The target is a metal-binding protein from Streptosporangiaceae, or possibly one domain of it: MSVVTTYAVEGMTCGGCANRVRSALTTGIPGVDVIEVDPKAGRVQLSSAAPVSEEAVQAAVEKSGYRFAGILS

The starting binder is an antibody Fv with heavy and light variable domains: VH: EVQLVESGGGLVKPGGSLRLSCAASGFTFSDFTMHWVRQAPGKGLEWVSSISWNGRYTYYADSVKGRFTISRDNSGNSLFLQMNSLRVEDTAVYYCARPMPYGGYTYGDGGLDNWGQGTLVTVSS VL: QSVLTQTPSASGTPGQRVTISCSGSRSNIGDDDVYWFQQFPGAAPQLLIYRNNNRPSGVPARFSGSKSDTSASLAISGLRSEDEAHYYCAAIDLSRDEYVFGGGTKVTVL

This is the structural model for those sequences.
């Protein structure tokens, strides 16, 4: 019983970028599981027991140095 | 044509304050995380502080936390470092640095591809 | 003390290959990318290698970078007298939220 949401994130280009974003999300949002960070597609997919605020996701992404571009699904 | 020009260095006594400035031109300053890096005479590079492109997130080396404050004015294309409670060990050339642009879009990257020429801060009685 | 560890010096004769090591941890070199900087006396550092093994425009092909596990290497093949400089490795440390440098390696051309 989990909520899965996909977000658009611009500016990721390499494996190190993916790890940077993953680290920021897991540190910044308690209880979230990062299912996928796909730098080429510009996508980040999260799983959580309850919905996570878009603002919290945006803050974590921006802290890692990338641009949050909204919810995809 | 990217240029970074630091200013505000000088001689100051221990316990004093200085404010460093870095004037940026030739790129969209508000797209870039910016860094301060220092180098004591005859020593290696030491990262001092960083600030996110939108100014919301700041980071400091342990050696300067509580004494230094990084800030930026995106409309004025300027980066700042307010240095308080200065110590002799803060004596260094201070550089501002910009990460490389990325795929035509510009974000934080660890590749600092543009540096100013530095401004010397000397802390001595 | 530097978070990343470099040997303080290396030397070679013109034409030789010189390798500089940089040792870190999982939270920096292991999980993020490595960058290398070249610094001549009296000048600001210049980016030499980015994201482990890429050269910016204008950097000669005789400079190459690599990493394995938590260590990185910079190799200079065909050493030239103009390569005499200090070389610094760097990375972002994800556990500390810090940008970290190695202590630097002075390369001497004999």
């Amino acid at each position: 019983m989990s909520v899965v949401t996909t977000y658009a994130v611009e500016g990721m280009t390499c494996g190190g970028c993916a790890n940077r974003v993953r680290s920021a999300l897991t540190t910044g949002i308690p209880g979230v599981d990062v299912i996928e960070v796909d730098p080429k597609a510009g996508r980040v997919q999260l799983s959580s027991a309850a919905p996570v605020s878009e603002e919290a996701v945006q803050a974590a992404v921006e802290k890692s140095g990338y641009r949050f571009a909204g919810i995809l699904s | 044509e990217v240029q970074l020009v630091e200013s505000g260095g000088g001689l100051v006594k221990p316990g004093g304050s200085l404010r460093l400035s870095c004037a940026a031109s030739g790129f969209t300053f508000s797209d870039f995380t910016m860094h301060w890096v220092r180098q004591a005479p005859g020593k290696g590079l030491e990262w001092v502080s960083s600030i996110s492109w939108n100014g919301r997130y700041t980071y400091y080396a342990d050696s300067v936390k509580g004494r230094f404050t990084i800030s930026r004015d995106n409309s004025g294309n300027s980066l700042f470092l307010q240095m308080n409670s200065l110590r002799v060990e803060d004596t260094a050339v201070y550089y501002c640095a910009r990460p490389m642009p990325y795929g035509g879009y510009t974000y934080g990257d660890g590749g600092l591809d543009n540096w100013g020429q530095g401004t010397l801060v000397t802390v001595s009685s | 003390q530097s978070v990343l560890t470099q040997t303080p010096s290396a030397s070679g004769t013109p034409g030789q290959r010189v390798t500089i090591s940089c040792s870190g941890s999982r939270s920096n070199i292991g999980d993020d990318d490595v960058y290398w900087f070249q610094q001549f006396p009296g000048a600001a550092p210049q980016l030499l290698i980015y994201r482990n093994n890429n050269r910016p425009s204008g950097v000669p092909a005789r400079f190459s970078g690599s990493k394995s596990d938590t260590s990185a290497s910079l190799a200079i093949s065909g050493l030239r007298s103009e390569d005499e400089a200090h070389y610094y490795c760097a990375a972002i440390d994800l556990s500390r939220d810090e940008y970290v440098f190695g202590g630097g390696t002075k390369v001497t051309v004999l």

On the target, the site takes in a stretch from Glu10 through Gly11, Thr13 and Cys14, and the helix carrying Gly15, Gly16, Asn19, Arg20 and Ser23. A second helix supplies Gln58, Ala59, Glu62, Lys63 and Ser64, then leads into Gly65, Tyr66 and Arg67. Antibody residues are marked heavy or light and numbered sequentially along each chain; unmarked residues are the target's. All structures and outcomes here are computed predictions, plausible but untested by experiment.

Trial 1 puts isoleucine in place of heavy Tyr102, in CDR-H3. Predicted affinity stays level with the baseline, meaning the best design so far, which at this point is the starting antibody. Neither has a reliable placement on the target, so there are no contacts to compare, and the tyrosine stays.

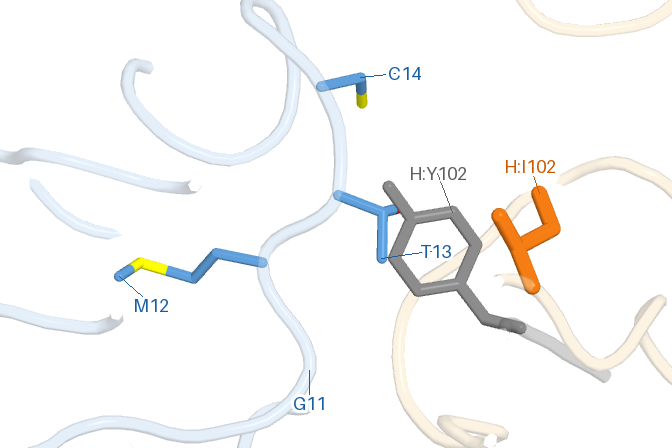
Isoleucine (new, orange) in place of heavy Tyr102 (old, gray), with target Gly11, Met12, Thr13 and Cys14 in blue. The close-ups each come from a single predicted structure, whose polar contacts are dashed; the description keeps to bonds found in a majority of the models.

In trial 2, asparagine in place of heavy Tyr107 leaves predicted affinity about the same. Trading this CDR-H3 ring for a small amide does not settle how the antibody sits, and the baseline stands.

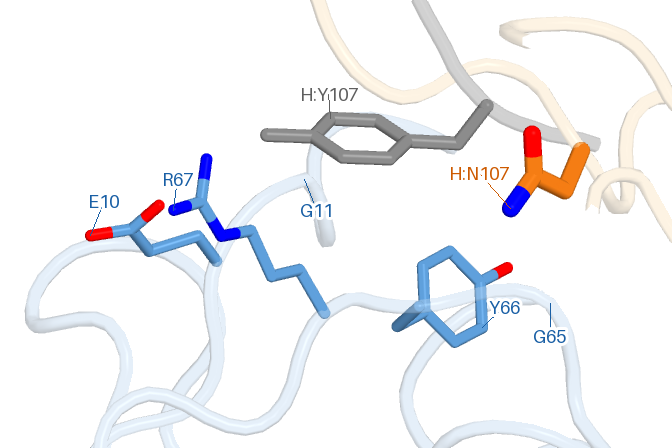
Asparagine in place of heavy Tyr107, with target Glu10, Gly11 and Gly65 to Arg67.

Trial 3 has threonine in place of heavy Asp31, in CDR-H1, and predicted affinity hardly moves. A negative charge is gone, but the pose remains uncertain and the replacement is not kept.

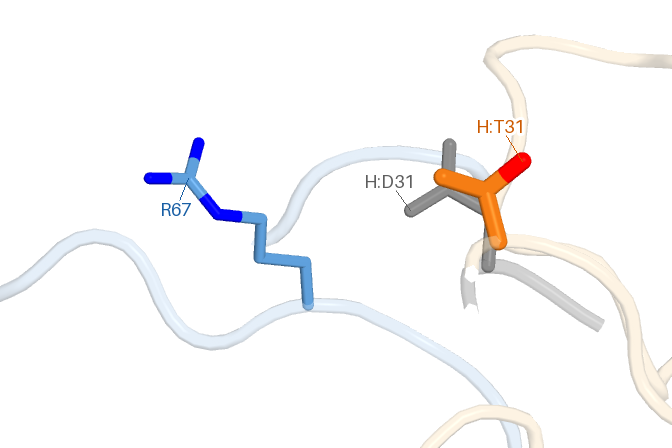
Threonine in place of heavy Asp31, with target Arg67.

With valine in place of heavy Tyr57 in trial 4, predicted affinity falls. Valine offers much less surface than tyrosine, so this CDR-H2 position may need a large side chain, though no dependable contacts are available to confirm it. The tyrosine is retained.

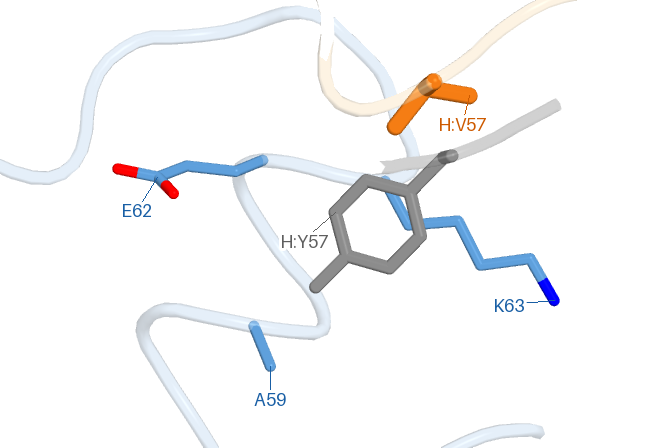
Valine in place of heavy Tyr57, with target Ala59, Glu62 and Lys63.

Trial 5 tries isoleucine in place of heavy Asp31. Predicted affinity is essentially unchanged, and the pose is still unresolved. Acidic, polar and hydrophobic side chains have now fared alike here, and the aspartate remains.

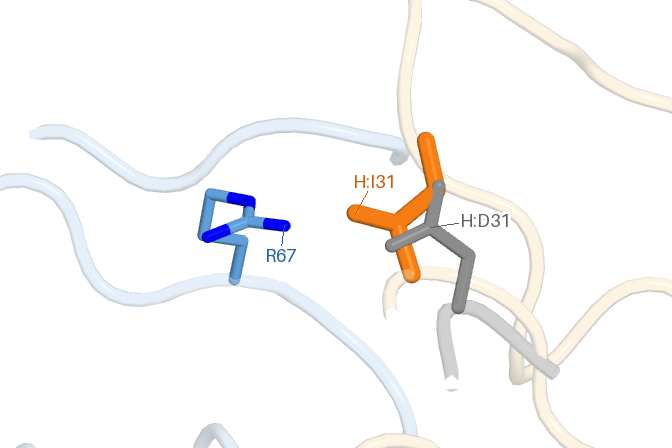
Isoleucine in place of heavy Asp31, with target Arg67.

Trial 6 combines threonine in place of heavy Asn54, in CDR-H2, with leucine in place of heavy Tyr107. Predicted affinity holds steady. Neither the small hydroxyl nor the aliphatic side chain can be assigned a partner on the target, and neither goes forward.

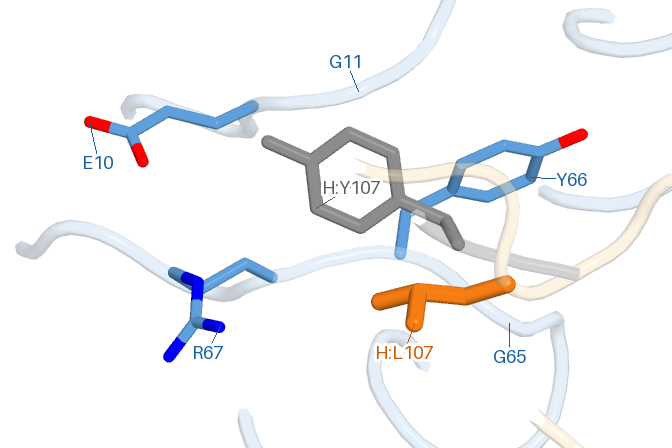
Leucine in place of heavy Tyr107, with target Glu10, Gly11 and Gly65 to Arg67.

Glutamate in place of light Asp31, in trial 7, makes no appreciable difference to predicted affinity. This CDR-L1 replacement keeps the charge and adds one methylene of reach. The binding mode stays undefined and the baseline is unchanged.

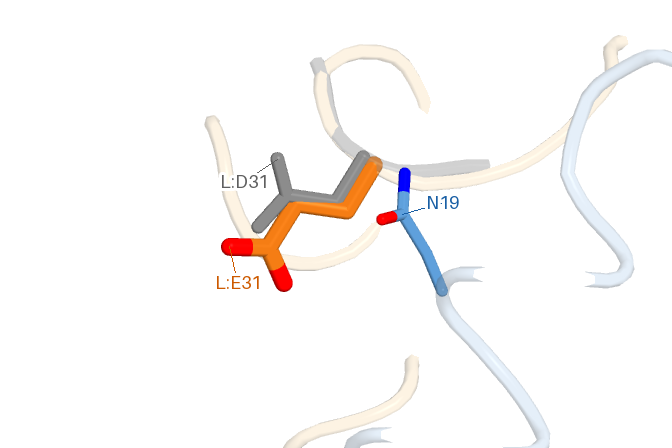
Glutamate in place of light Asp31, with target Asn19.

Trial 8 puts methionine in place of heavy Tyr57 and isoleucine in place of light Leu94, in CDR-L3. Predicted affinity is lower, and both are dropped. There is no trustworthy pose to explain the loss. Both trials that remove heavy Tyr57 have done worse, which suggests its ring matters, although the light-chain replacement could contribute here.

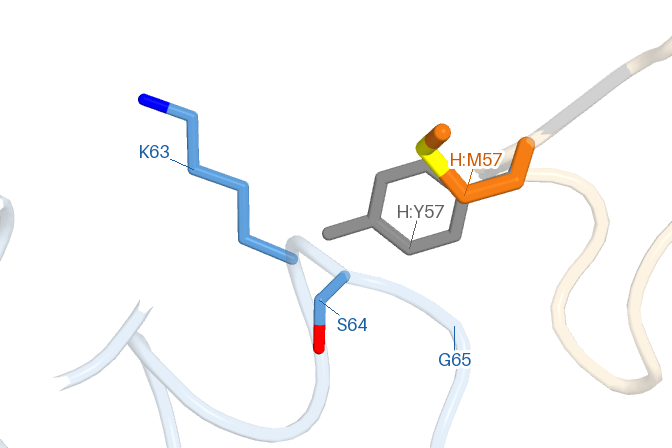
Methionine in place of heavy Tyr57, with the old binder overlaid on the new pose and target Lys63, Ser64 and Gly65 drawn.

Trial 9 introduces arginine in place of heavy Ser52, in CDR-H2. Predicted affinity rises, and for the first time the model places the antibody with confidence. The arginine hydrogen-bonds to the backbone of Lys63 and Ser64 and rests against Gly65.

These residues lie where the target's second helix ends. Carbonyl oxygens at the C-terminal end of a helix lack their usual partners, and arginine has both the reach and the positively charged hydrogen-bond donors to meet them. Serine is probably too short to do the same. Heavy Arg52 joins the baseline.

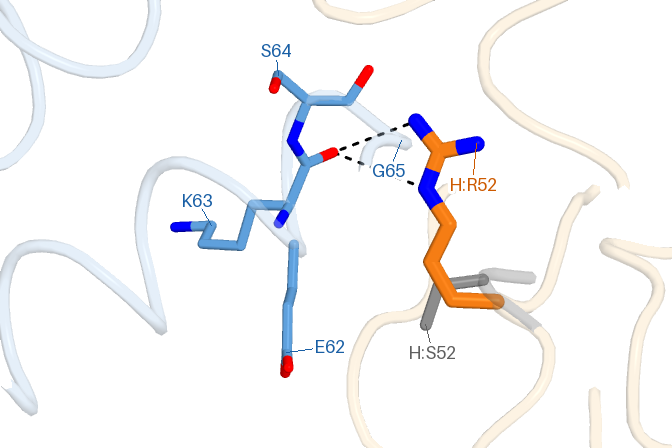
Arginine in place of heavy Ser52, with target Glu62, Lys63, Ser64 and Gly65.

Trial 10 pairs tryptophan in place of heavy Tyr59, in CDR-H2, with isoleucine in place of light Arg51, in CDR-L2. Predicted affinity is higher, and both are carried forward. The tyrosine's hydrogen bond to the Lys63 backbone gives way to tryptophan packing against that residue. Light Ile51 lies against Cys14, as the arginine did. Elsewhere, heavy Arg52 gains a hydrogen bond to the Glu62 backbone, while heavy Tyr107 loses contact with Glu10.

A broad ring may suit the hydrocarbon part of Lys63, and a nonpolar side chain may be a better neighbour for cysteine. The trial cannot divide the credit between them.

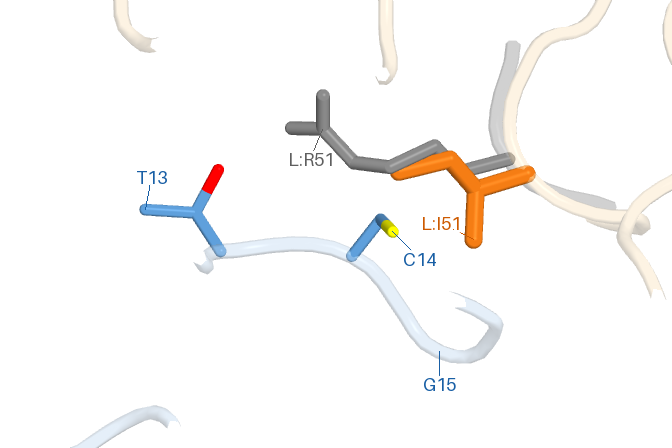
Isoleucine in place of light Arg51, with target Thr13, Cys14 and Gly15.

In trial 11, serine in place of heavy Asp31 and lysine in place of light Tyr35 leave predicted affinity near the baseline's. The aspartate only grazes Arg67, and the serine has no lasting contact. In CDR-L1, the tyrosine brushes Arg20, whereas the lysine brings a like charge close to it. The light Leu94 backbone gains a hydrogen bond to Ser23, but light Asp32 and light Asp33 stop packing against Arg20 and Gly15 respectively. These changes may be minor or may cancel, and neither replacement is adopted.

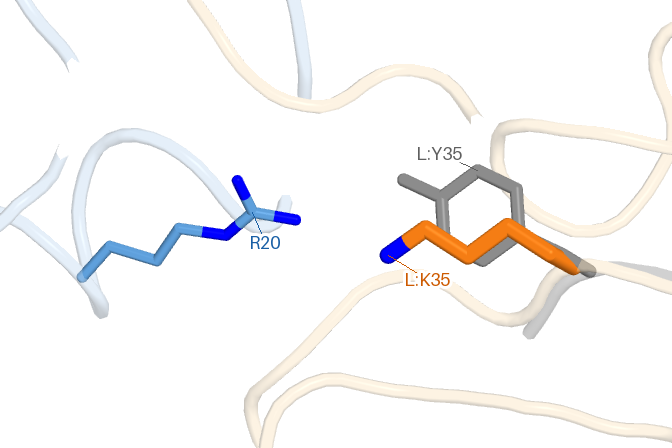
Lysine in place of light Tyr35, with target Arg20.

Trial 12 puts lysine in place of light Asp32, and predicted affinity falls sharply. In the baseline, this CDR-L1 aspartate lies against Arg20 and forms a salt bridge with it. With lysine, the antibody no longer has a reliable pose. The likely cause is that attraction has become repulsion, and the aspartate stays.

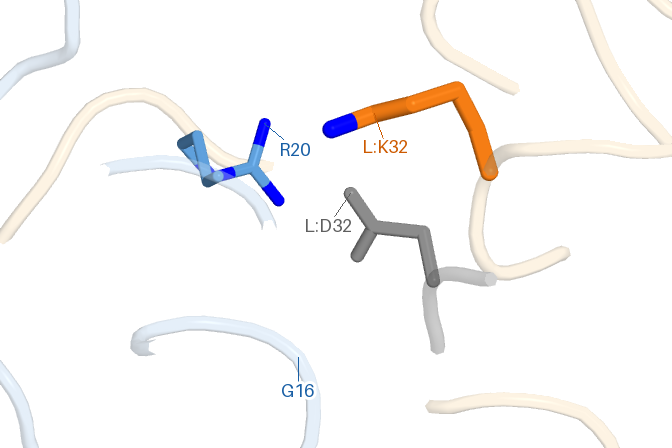
Lysine in place of light Asp32, with target Gly16 and Arg20.

Trial 13 makes four replacements: methionine in place of heavy Trp59, threonine in place of heavy Tyr105, alanine in place of heavy Gly110 and lysine in place of light Tyr35. Predicted affinity is much higher, and all four enter the baseline.

In CDR-H3, heavy Thr105 settles against Gly11, where the tyrosine had no consistent contact. Glycine leaves the target's backbone exposed, and a compact side chain may approach it more easily. Heavy Met59 keeps the packing against Lys63. Heavy position 110 has no stable target contact before or after, and light Lys35 gives up the tyrosine's faint touch on Arg20. Light Leu94 gains packing against Ser23, while heavy Asn54 loses a hydrogen bond to Glu62 and light Asp32 loses its packing against Arg20.

The threonine offers the most visible explanation, but no variant isolates it. Alanine could also help indirectly by making the loop less flexible.

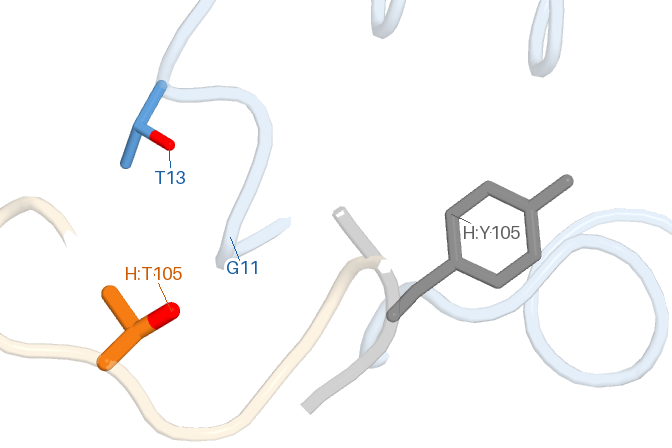
Threonine in place of heavy Tyr105, with the old binder overlaid on the new pose and target Gly11 and Thr13 drawn.

Trial 14 has tyrosine in place of heavy Met59 and glutamate in place of heavy Asp109. Predicted affinity falls a long way, so the baseline stands. The tyrosine exchanges packing against Lys63 for a hydrogen bond to its backbone, and the longer CDR-H3 acid presses against Arg20, which the aspartate only skims. Heavy Arg56 gains a salt bridge with Glu62, but heavy Arg52 loses its bond to the Glu62 backbone.

That bond appeared when heavy Tyr59 was replaced in trial 10, so tyrosine here may disturb the arginine's seating. Both trials include a second replacement, which leaves the cause open. Added contacts alone evidently do not ensure a better prediction.

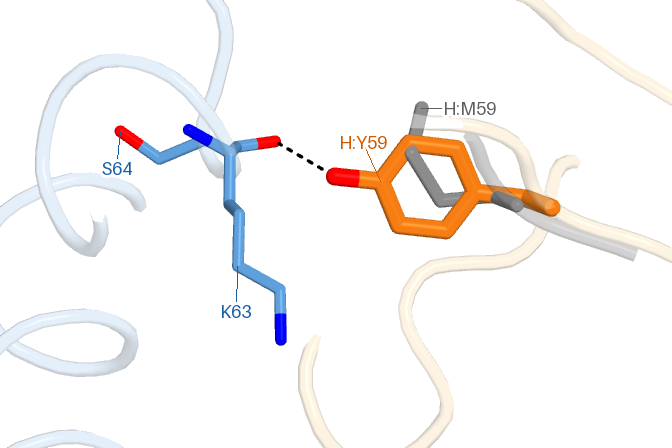
Tyrosine in place of heavy Met59, with target Lys63 and Ser64.

Trial 15 brings alanine in place of heavy Trp53, glutamine in place of heavy Tyr57, arginine in place of heavy Thr58 and tryptophan in place of light Ile51. Predicted affinity is far lower, the pose becomes uncertain, and none is kept. In the baseline, heavy Trp53 covers Glu62, Gly65, Tyr66 and Arg67, and heavy Tyr57 lies across Ala59, Glu62 and Lys63. Heavy Thr58 scarcely reaches Lys63, and light Ile51 meets Cys14. Removing two broad aromatic surfaces is a plausible cause, consistent with the earlier losses at heavy position 57, though the added charge or bulk may also hurt.

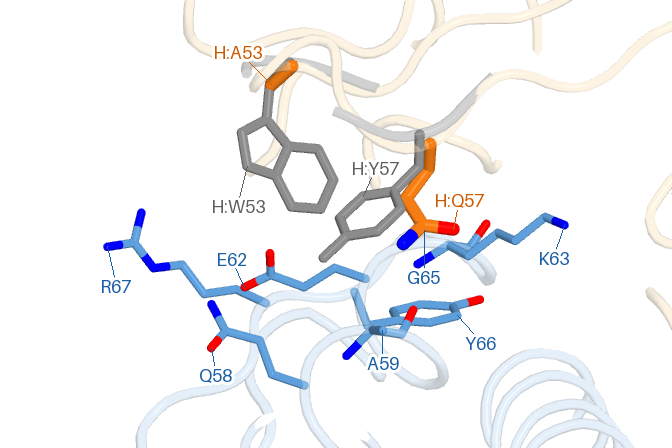
Glutamine in place of heavy Tyr57 and alanine in place of heavy Trp53, overlaid on the earlier pose, with target Ala59, Glu62, Lys63 and Gly65 to Arg67.

With aspartate in place of heavy Tyr107 and leucine in place of light Ile92 in trial 16, predicted affinity falls. The tyrosine sits against Gly11 and Arg67, while the aspartate makes only glancing contact with Gly65 and Arg67, despite its complementary charge. In CDR-L3, leucine meets Arg20 as isoleucine does.

Hydrogen bonds appear between the heavy Asp31 backbone and Arg67, and between heavy Asn54 and Glu62. However, heavy Arg52 loses its bond to Glu62, heavy Met59 its packing against Lys63, and heavy Gly108 its backbone bond to Gly65. Since the light-chain contact survives, the missing ring seems the likelier cause. The baseline is retained.

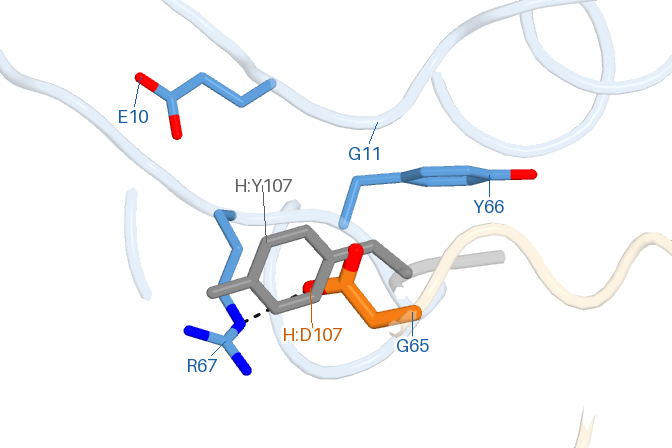
Aspartate in place of heavy Tyr107, with target Glu10, Gly11 and Gly65 to Arg67.

Trial 17 puts tryptophan in place of light Asp33. Predicted affinity is much lower, and the replacement is discarded. The CDR-L1 aspartate lightly touches Cys14, Gly15 and Gly16, at the start of the first helix, whereas the variant cannot be placed reliably. There may be no room for an indole ring, or the negative charge may suit the helix's partially positive end.

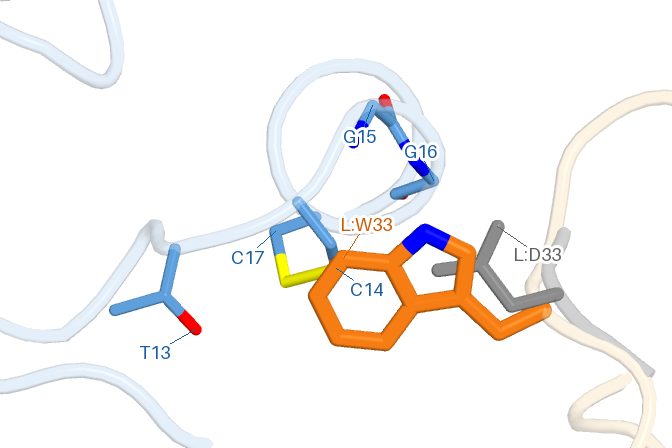
Tryptophan in place of light Asp33, overlaid on the earlier pose, with target Thr13 to Cys17.

Trial 18 combines glycine in place of heavy Thr105 with phenylalanine in place of heavy Tyr107. Predicted affinity falls steeply, and neither is kept. Glycine loses the threonine's contact with Gly11, and phenylalanine only grazes Gly11 and Gly65, where tyrosine rests against Gly11 and Arg67. The pose shifts, heavy Met59 comes away from Lys63, and heavy Gly108 loses its backbone bond to Gly65. Lost packing, a looser loop or the missing tyrosine hydroxyl could each contribute.

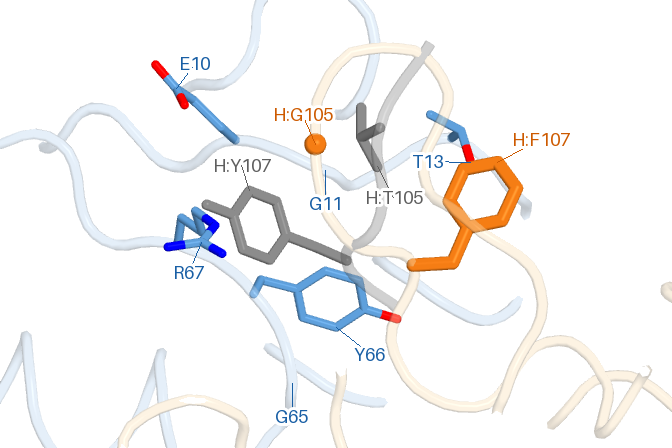
Phenylalanine in place of heavy Tyr107 and glycine in place of heavy Thr105, with target Glu10, Gly11, Thr13 and Gly65 to Arg67.

The best design overall comes from trial 13: VH: EVQLVESGGGLVKPGGSLRLSCAASGFTFSDFTMHWVRQAPGKGLEWVSSIRWNGRYTMYADSVKGRFTISRDNSGNSLFLQMNSLRVEDTAVYYCARPMPYGGTTYGDAGLDNWGQGTLVTVSS VL: QSVLTQTPSASGTPGQRVTISCSGSRSNIGDDDVKWFQQFPGAAPQLLIYINNNRPSGVPARFSGSKSDTSASLAISGLRSEDEAHYYCAAIDLSRDEYVFGGGTKVTVL

It differs from the start by heavy Arg52, Met59, Thr105 and Ala110, and light Lys35 and Ile51. Its predicted affinity is far higher, and its interface is modelled with confidence.

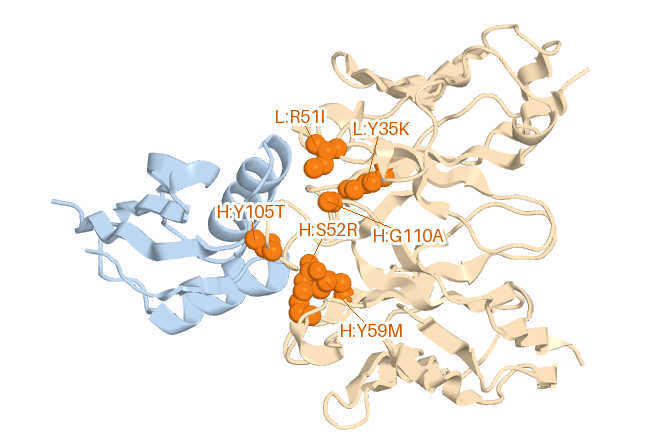
The whole final complex, with the target pale blue, the binder pale orange and side chains that differ from the start as orange spheres.

Against this target, the predictions favor a long, positive hydrogen-bond donor at heavy position 52, reaching the backbone of Glu62 and Lys63. Around it they favor broad packing from aromatic heavy Trp53 and heavy Tyr57, with nonpolar heavy Met59 against Lys63. In CDR-H3, the preferred arrangement has compact heavy Thr105 on Gly11, heavy Tyr107 spanning Gly11 and Arg67, and heavy Gly108 bonding backbone to backbone with Gly65, while heavy Tyr102 meets Thr13. The light chain adds aliphatic contacts: light Ile51 on Cys14, light Ile92 on Arg20, and light Leu94 along Asn19, Arg20 and Ser23. Light Asp31 bonds to Asn19 through its backbone.

The predictions also favor keeping small acidic residues at light positions 32 and 33, avoiding a positive charge at the former and bulk at the latter. Less certainly, since most such replacements come in groups, they weigh against removing the rings at heavy positions 53 and 57, restoring tyrosine at heavy position 59, or disturbing the threonine and tyrosine that lie against Gly11.